# Minibinder design against a Janthinobacterium HPt domain

The target is an HPt domain-containing protein from Janthinobacterium, possibly shown as a single domain.

Target sequence: MTQSYLMIAPPVLLAATGDDRELFCSLSQTFLDTAPALLARLEQAAGAGALTAFVHACHTLRGTTMLLGGHELSALLAELERQARRGEPPGAAPLQQVARLFALTCEEVRLSIANFQDIQ

Starting binder: MLSEEEVEDAILGFGILMALKPPKNESEERIFLRFIRSLSRSASLSPAEMREIIRKAYRLFVRHIRANGEMSEEEKEEAIELFERVLERFEQ

Computed backbone of the complex, before any changes:
Amino acid sequence: MTQSYLMIAPPVLLAATGDDRELFCSLSQTFLDTAPALLARLEQAAGAGALTAFVHACHTLRGTTMLLGGHELSALLAELERQARRGEPPGAAPLQQVARLFALTCEEVRLSIANFQDIQ
Amino acid sequence: MLSEEEVEDAILGFGILMALKPPKNESEERIFLRFIRSLSRSASLSPAEMREIIRKAYRLFVRHIRANGEMSEEEKEEAIELFERVLERFEQ
């Protein structure tokens, strides 16, 4: 194992699949297919000041990122969720950081799929 | 070591992904249980503690699934029933 991941921990998901590489790739691809819409909902709720919708979007996205072992993004989402539950809207800088970490997470997920598909 | 909140989030996330794009394999329940047991060992949680966390994740899961506007009522019921079977079998 020579790959280094900064945003995700592929062994977390692989263990969950029982070391099933096809299922690992399928679930990872499902994240790529569905998570951008979750982020968009989060950004829309933040822009509209809809704190209840923002809390739900944070919770949904952080659950799926934790499955990938995405601790940093999940922790940021959890913090923003707690602030919103207290009535504190997210600031622009933390939202930009969510988007940056999300993009890095997706890039690493794509890499993990490619790496697991290449192993014969 | 994973916190209880992190374990809850991971279980919820697994349930959501399975509900949104389920694998075509009848082993969904087994895979979910395997994941939960792996989390329990990693977090050094007792079965009773894990059952409480799974129940919390289940309540959040049901809320999220029922609010989903893109799933049919039949798909929602199937997703909820899967999670319920996982919760019931965890203590075996």

None of these binders has been made or assayed, so all structures and binding effects are computed predictions.

## Isoleucine in place of Phe14

With isoleucine in place of Phe14, in the binder's first helix, predicted binding is unchanged. Phenylalanine packs against target Leu27 and Leu67, while the smaller isoleucine reaches only Leu27, suggesting that the second contact contributes little here. The starting design remains the parent, the best design so far.

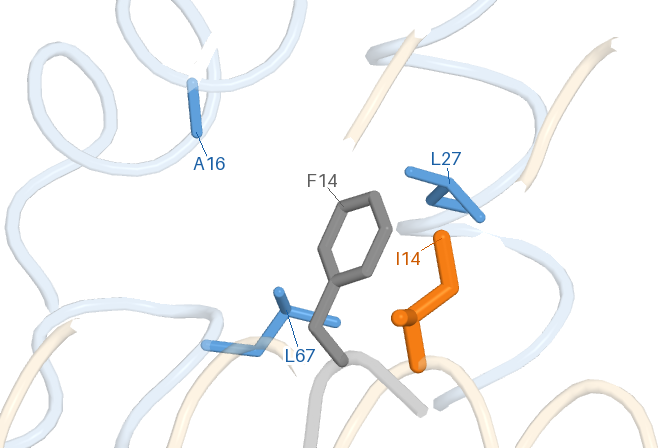
Isoleucine (orange) in place of binder Phe14 (gray), with target Ala16, Leu27 and Leu67 in blue. Dashes in these pictures mark polar contacts in a single prediction; the description keeps to bonds found in a majority of the models.

## Alanine in place of Ile31

Alanine in place of Ile31, in the second helix, is expected to enhance affinity greatly. Both side chains only graze target Leu23, but binder Phe14 now reaches target Ala16, and binder Lys21 reaches target Ser26. Removing bulk may let these other residues settle closer. This candidate becomes the parent.

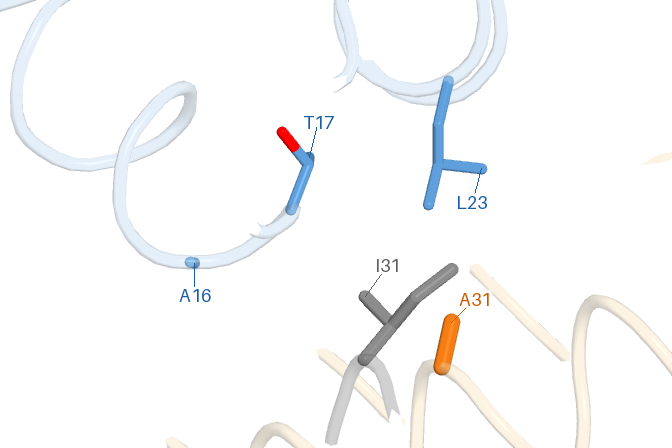
Alanine in place of binder Ile31, with target Ala16, Thr17 and Leu23.

## Methionine in place of Glu6, tryptophan in place of Phe14, alanine in place of Lys21

Combining methionine in place of Glu6, tryptophan in place of Phe14 and alanine in place of Lys21 gives a better predicted binder. Methionine lies against target Met66, as glutamate did. Position 14 keeps target Leu27 and trades Ala16 and Leu67 for Phe31, Thr64 and Leu68, a largely nonpolar patch suited to a broad indole ring. Loop residue 21 leaves target Leu23, Ser26 and Leu27 and just brushes Thr34.

The binder shifts: its Ala10 meets target Leu67, its Leu17 gains packing and a backbone hydrogen bond with target Thr34, and its Glu5 loses a salt bridge to target Arg62. This comparison cannot divide the credit among the mutations, and all three carry forward.

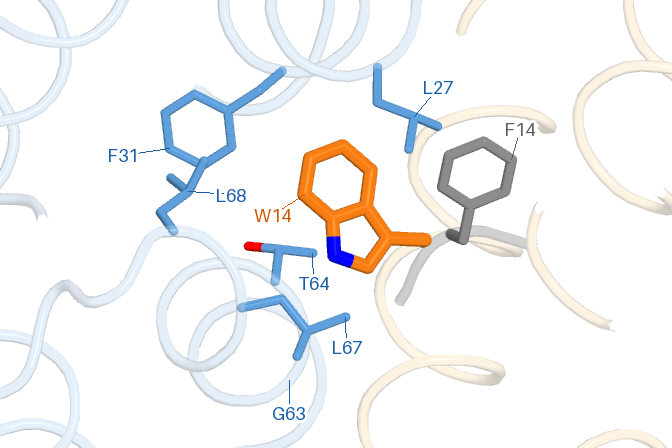
Tryptophan in place of binder Phe14, with the old binder overlaid on the new pose beside target Leu27, Phe31, Thr64 and Leu68.

## Phenylalanine in place of Trp14

Phenylalanine in place of Trp14 sharply reduces predicted binding. The smaller ring leaves tryptophan's patch for target Ala16 and Leu67, and the pose moves. Binder Glu5 regains its salt bridge, but binder Leu17 loses its hold on target Thr34. This single reversal shows that the parent's predicted binding depends on tryptophan, probably because it anchors the first helix. Trp14 stays.

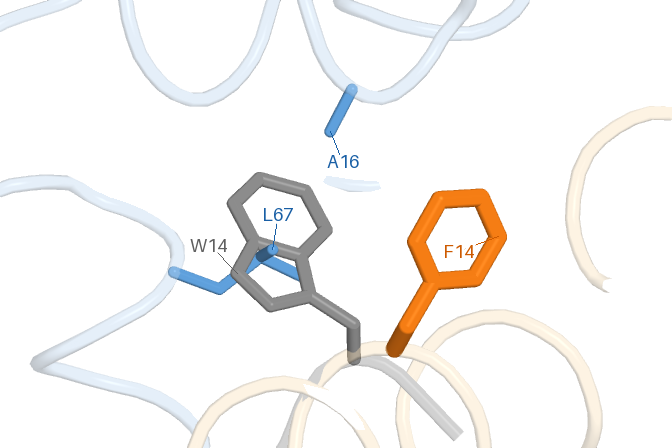
Phenylalanine in place of binder Trp14, with the old binder overlaid on the new pose beside target Ala16 and Leu67.

## Tyrosine in place of Leu17

The candidate with tyrosine in place of Leu17, in the first helix, is a much poorer predicted binder. Leucine packs against target Phe31, Thr34, Ala35 and Thr64. Tyrosine adds Thr30, Leu38 and a hydrogen bond to Thr64, but the backbone bond to Thr34 disappears and binder Trp14 loses target Phe31 and Leu68. The larger ring seems to crowd tryptophan out of their shared site, and leucine is kept.

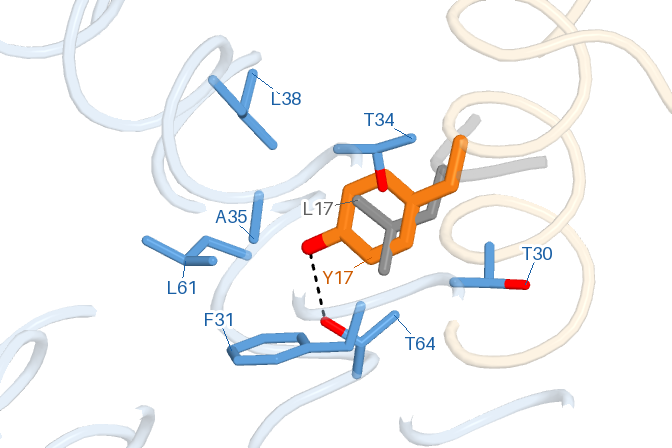
Tyrosine in place of binder Leu17, with target Thr30, Phe31, Thr34, Ala35, Leu38 and Thr64.

## Glycine in place of Ala10, glutamine in place of His64

Glycine in place of Ala10, together with glutamine in place of His64, leaves predicted binding unchanged. In the first helix, alanine's packing on target Leu67 fades to faint contact with Gly63 and Leu67. In the third, glutamine keeps histidine's contact with target His56 and adds a hydrogen bond to Thr60. The effects may be small or may cancel, and neither mutation is adopted.

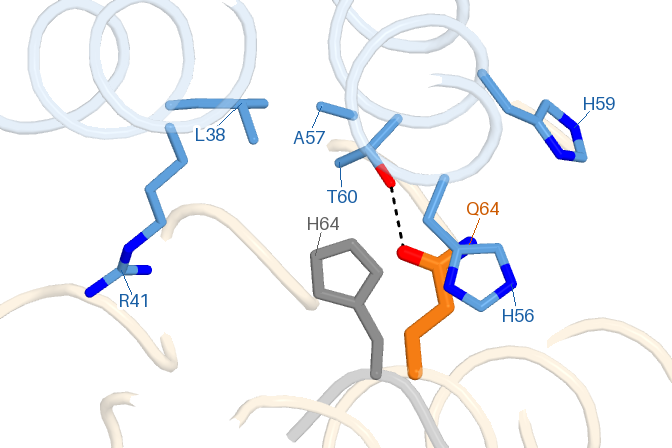
Glutamine in place of binder His64, with target Arg41, His56, His59 and Thr60.

## Glutamine in place of Ile16, isoleucine in place of Arg34 and Ser38

With glutamine in place of Ile16 and isoleucine in place of both Arg34 and Ser38, predicted binding is severely reduced, and no reliable pose emerges. In the parent, Ile16 packs against target Thr60. On the second helix, Arg34 forms a salt bridge with target Asp20 and leans on Leu23, while Ser38 hydrogen-bonds to the backbone of target Ala16, Thr17 and Gly18. Isoleucine's side chain can supply neither charge nor hydrogen bonds, a plausible cause, although no mutation is isolated. The parent stands.

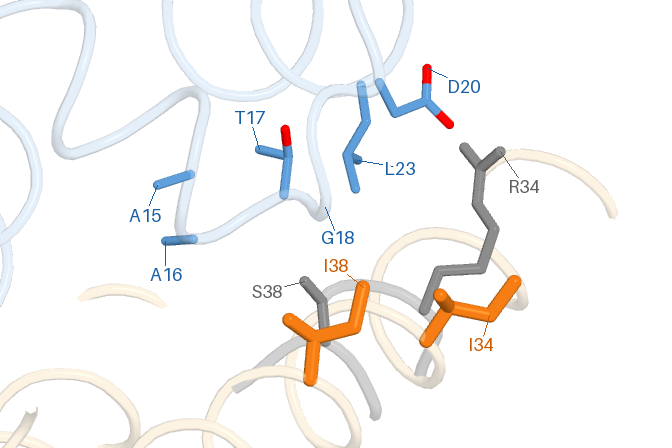
Isoleucine in place of binder Arg34 and Ser38, with target Ala16, Thr17, Gly18, Asp20 and Leu23.

## Valine in place of Ala21

Valine in place of Ala21 is expected to reduce affinity. It packs against target Thr34, which alanine only brushes, so the contacts do not explain the decline. Alanine stays in this loop position.

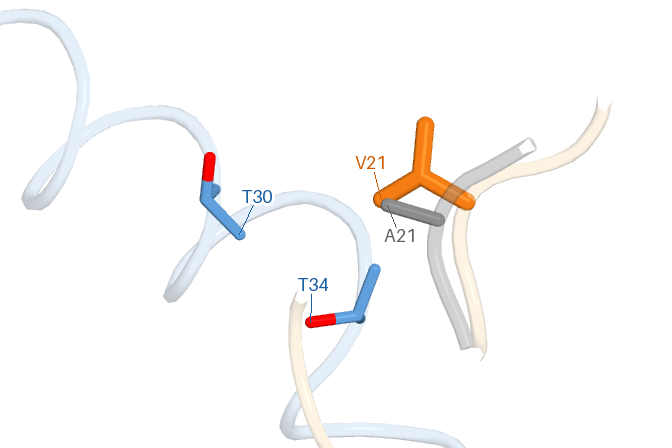
Valine in place of binder Ala21, with target Thr30 and Thr34.

## Isoleucine in place of Ala10, threonine in place of Arg34

Isoleucine in place of Ala10 and threonine in place of Arg34 make a far poorer predicted binder, one that cannot be placed with confidence. Isoleucine may be too bulky where alanine meets target Leu67, and threonine cannot reproduce the salt bridge to target Asp20. Either could be responsible, and both are dropped.

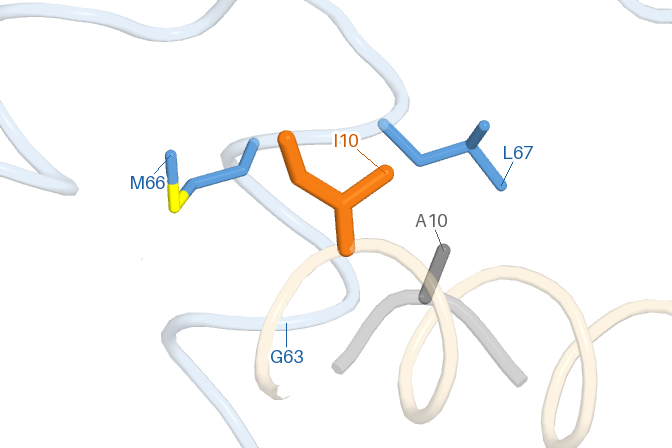
Isoleucine in place of binder Ala10, with target Gly63, Met66 and Leu67.

## Threonine in place of Ser38, methionine in place of Leu39

Predicted binding is greatly reduced with threonine in place of Ser38 and methionine in place of Leu39. Both new second-helix residues pack against target Ala16, which leucine only grazed, but serine's hydrogen bonds to the target backbone vanish. The pose shifts, and binder Trp14 loses target Phe31, Thr64 and Leu68. Threonine's extra methyl may keep its hydroxyl from approaching the backbone, though methionine could also contribute. Neither is retained.

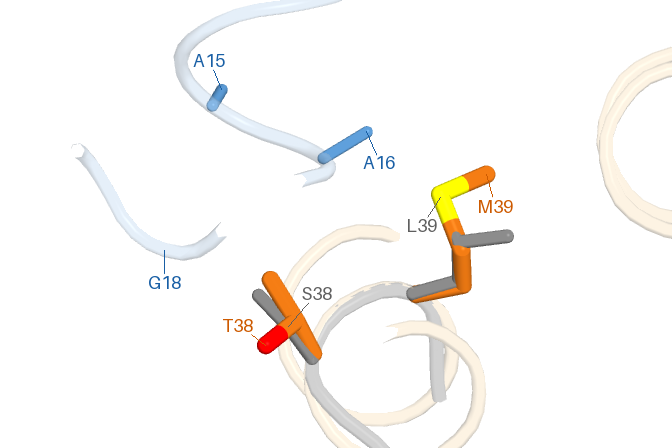
Threonine in place of binder Ser38 and methionine in place of Leu39, with the old binder overlaid on the new pose beside target Ala15, Ala16 and Gly18.

## Alanine in place of Leu12, proline in place of Ile16, threonine in place of Ala21

Alanine in place of Leu12, proline in place of Ile16 and threonine in place of Ala21 are together expected to reduce affinity substantially. Position 12 moves its faint contact from target His59 to Thr60, proline still packs on Thr60, and position 21 still skims target Thr34. However, binder Leu17 loses its backbone bond to Thr34. Proline lacks an amide hydrogen and may distort the first helix, though it is not tested alone. The parent is kept.

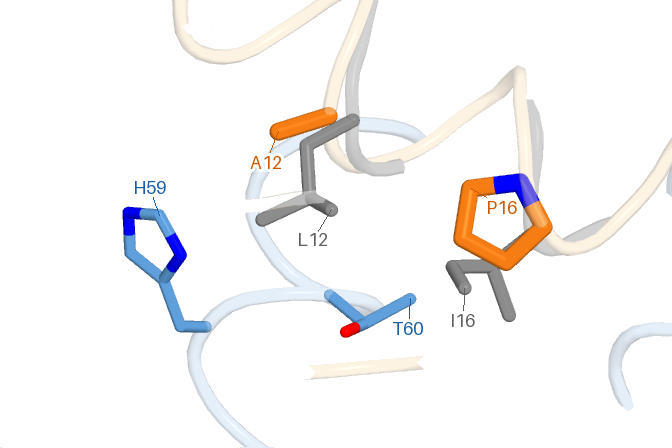
Proline in place of binder Ile16 and alanine in place of Leu12, with target His59 and Thr60.

## Phenylalanine in place of Leu20, methionine in place of Leu39, histidine in place of Asn68

This candidate carries phenylalanine in place of Leu20, methionine in place of Leu39 and histidine in place of Asn68, and its predicted binding is much reduced. Phenylalanine keeps leucine's contact with target Thr34, position 39 stays marginal, and the loop histidine packs more closely on target Arg41. Hydrogen bonds are lost from binder Leu17 to target Thr34 and from binder Ser38 to target Thr17, which may outweigh the added packing. The candidate is set aside.

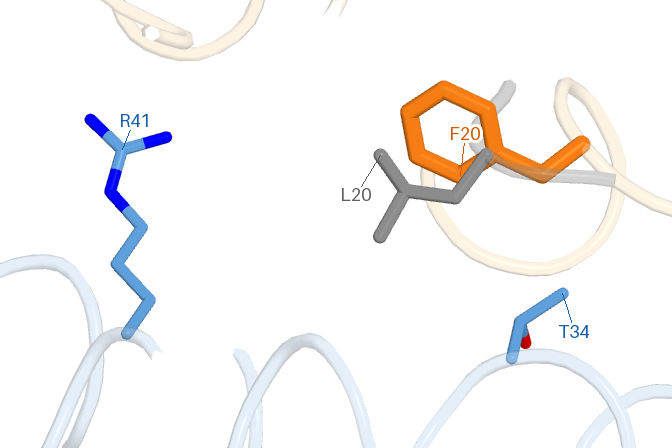
Phenylalanine in place of binder Leu20, with target Thr34 and Arg41.

## Isoleucine in place of Leu17, leucine in place of Ala21, phenylalanine in place of Ser38

Isoleucine in place of Leu17, leucine in place of Ala21 and phenylalanine in place of Ser38 yield a much poorer predicted binder with no dependable pose. Phenylalanine lacks serine's hydroxyl, isoleucine's branching may fit poorly beside target Phe31, and leucine adds bulk near target Thr34. These effects cannot be separated, and the parent remains.

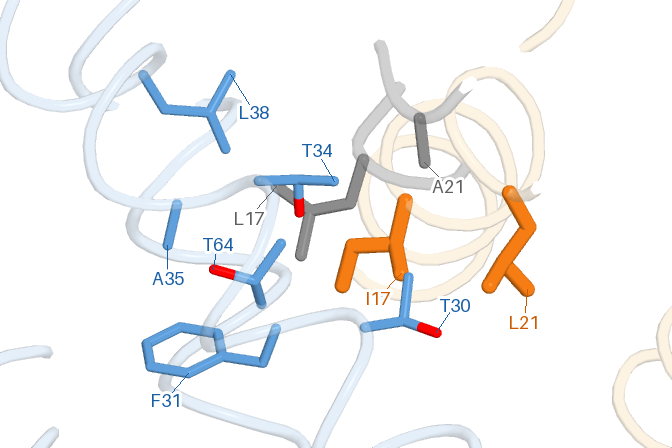
Isoleucine in place of binder Leu17 and leucine in place of Ala21, with target Phe31, Thr34, Ala35 and Thr64.

## Glutamate in place of Ser27, glutamine in place of Ser42

With glutamate in place of Ser27 and glutamine in place of Ser42, both in the second helix, predicted binding is improved. Position 27 makes no lasting target contact before or after. Ser42 only grazes target Ala15 and Ala16, whereas the longer glutamine packs against Ala16. That contact may help, but an indirect effect of glutamate is also possible. Both enter the new parent.

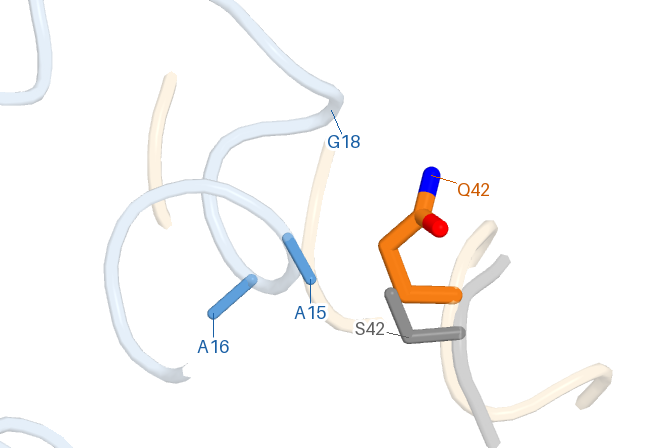
Glutamine in place of binder Ser42, with target Ala15, Ala16 and Gly18.

## Glutamine in place of His64

On its own, glutamine in place of His64 leaves predicted binding unchanged. In this parent histidine already packs on target His56 and hydrogen-bonds to Thr60, and glutamine does the same. The two polar side chains appear interchangeable, and histidine stays.

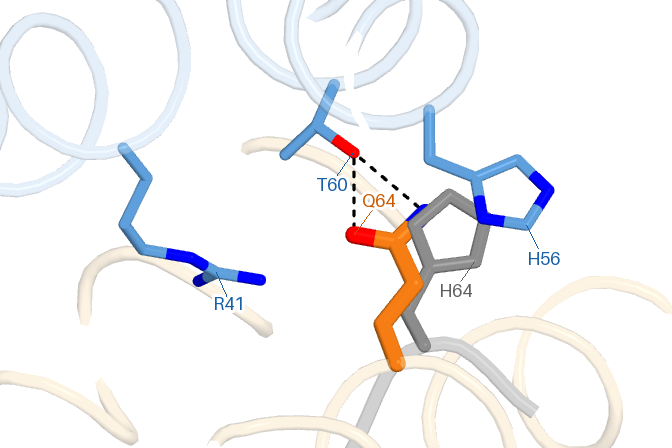
Glutamine in place of binder His64, with target Arg41, His56 and Thr60.

## Phenylalanine in place of Trp14 and Met18

Phenylalanine in place of both Trp14 and Met18 is expected to reduce affinity greatly. First-helix position 18 stays clear of the target. Position 14 keeps target Leu27 but trades Phe31, Thr64 and Leu68 for Leu23. The pose shifts and binder Leu17 again loses target Thr34, echoing the earlier removal of tryptophan alone. Neither mutation is kept.

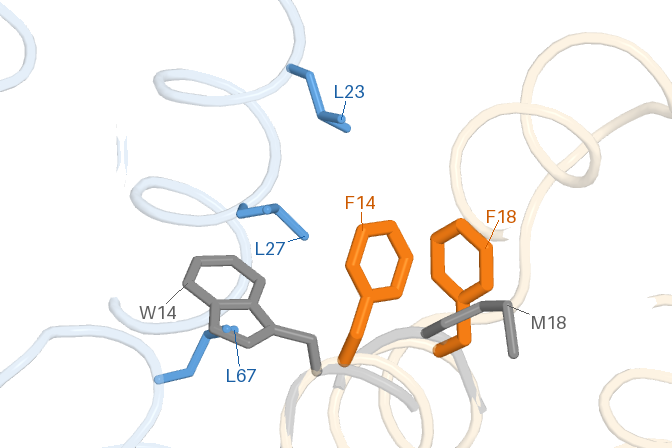
Phenylalanine in place of binder Trp14 and Met18, with the old binder overlaid on the new pose beside target Leu23, Leu27 and Leu67.

## The best design

The best candidate carries Met6, Trp14, Ala21, Glu27, Ala31 and Gln42. It is a far better predicted binder than the starting design, with a confidently modelled interface.

Final binder: MLSEEMVEDAILGWGILMALAPPKNEEEERAFLRFIRSLSRQASLSPAEMREIIRKAYRLFVRHIRANGEMSEEEKEEAIELFERVLERFEQ

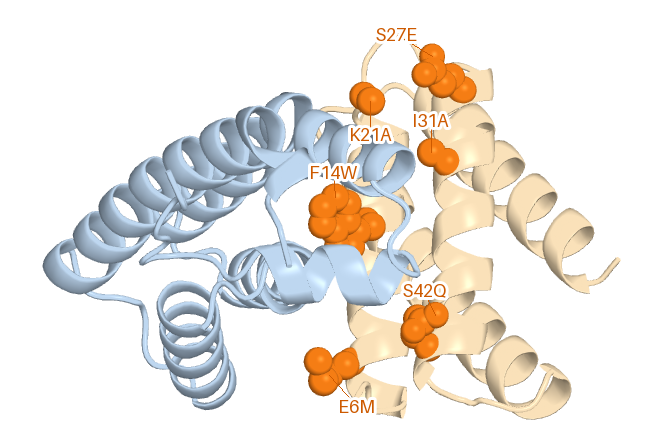
The final complex, with the target pale blue, the binder pale orange and side chains that differ from the start as orange spheres.

## What the target wants

The predictions favor a nonpolar center built from the binder's first helix. Tryptophan at 14 covers target Leu27, Phe31, Thr64 and Leu68, while leucine at 17 fits beside it and bonds through its backbone to target Thr34. Binder Ala10, Ile16, Leu20 and Phe35 extend this packing.

Polar contacts surround that center. The models favor a small serine at binder position 38 against the backbone of target Ala16 to Gly18, and arginine at 34 opposite target Asp20, although both were only changed in combinations. Binder Asp9 pairs with target His59 and Arg62, binder Gln42 rests on target Ala16, and position 64 accepts histidine or glutamine.

Alanine is preferred at binder positions 21 and 31. The predictions argue against phenylalanine at 14 in this pose, tyrosine at 17, and added bulk that gains contacts while displacing the tryptophan or breaking the hydrogen bonds of binder Leu17 and Ser38.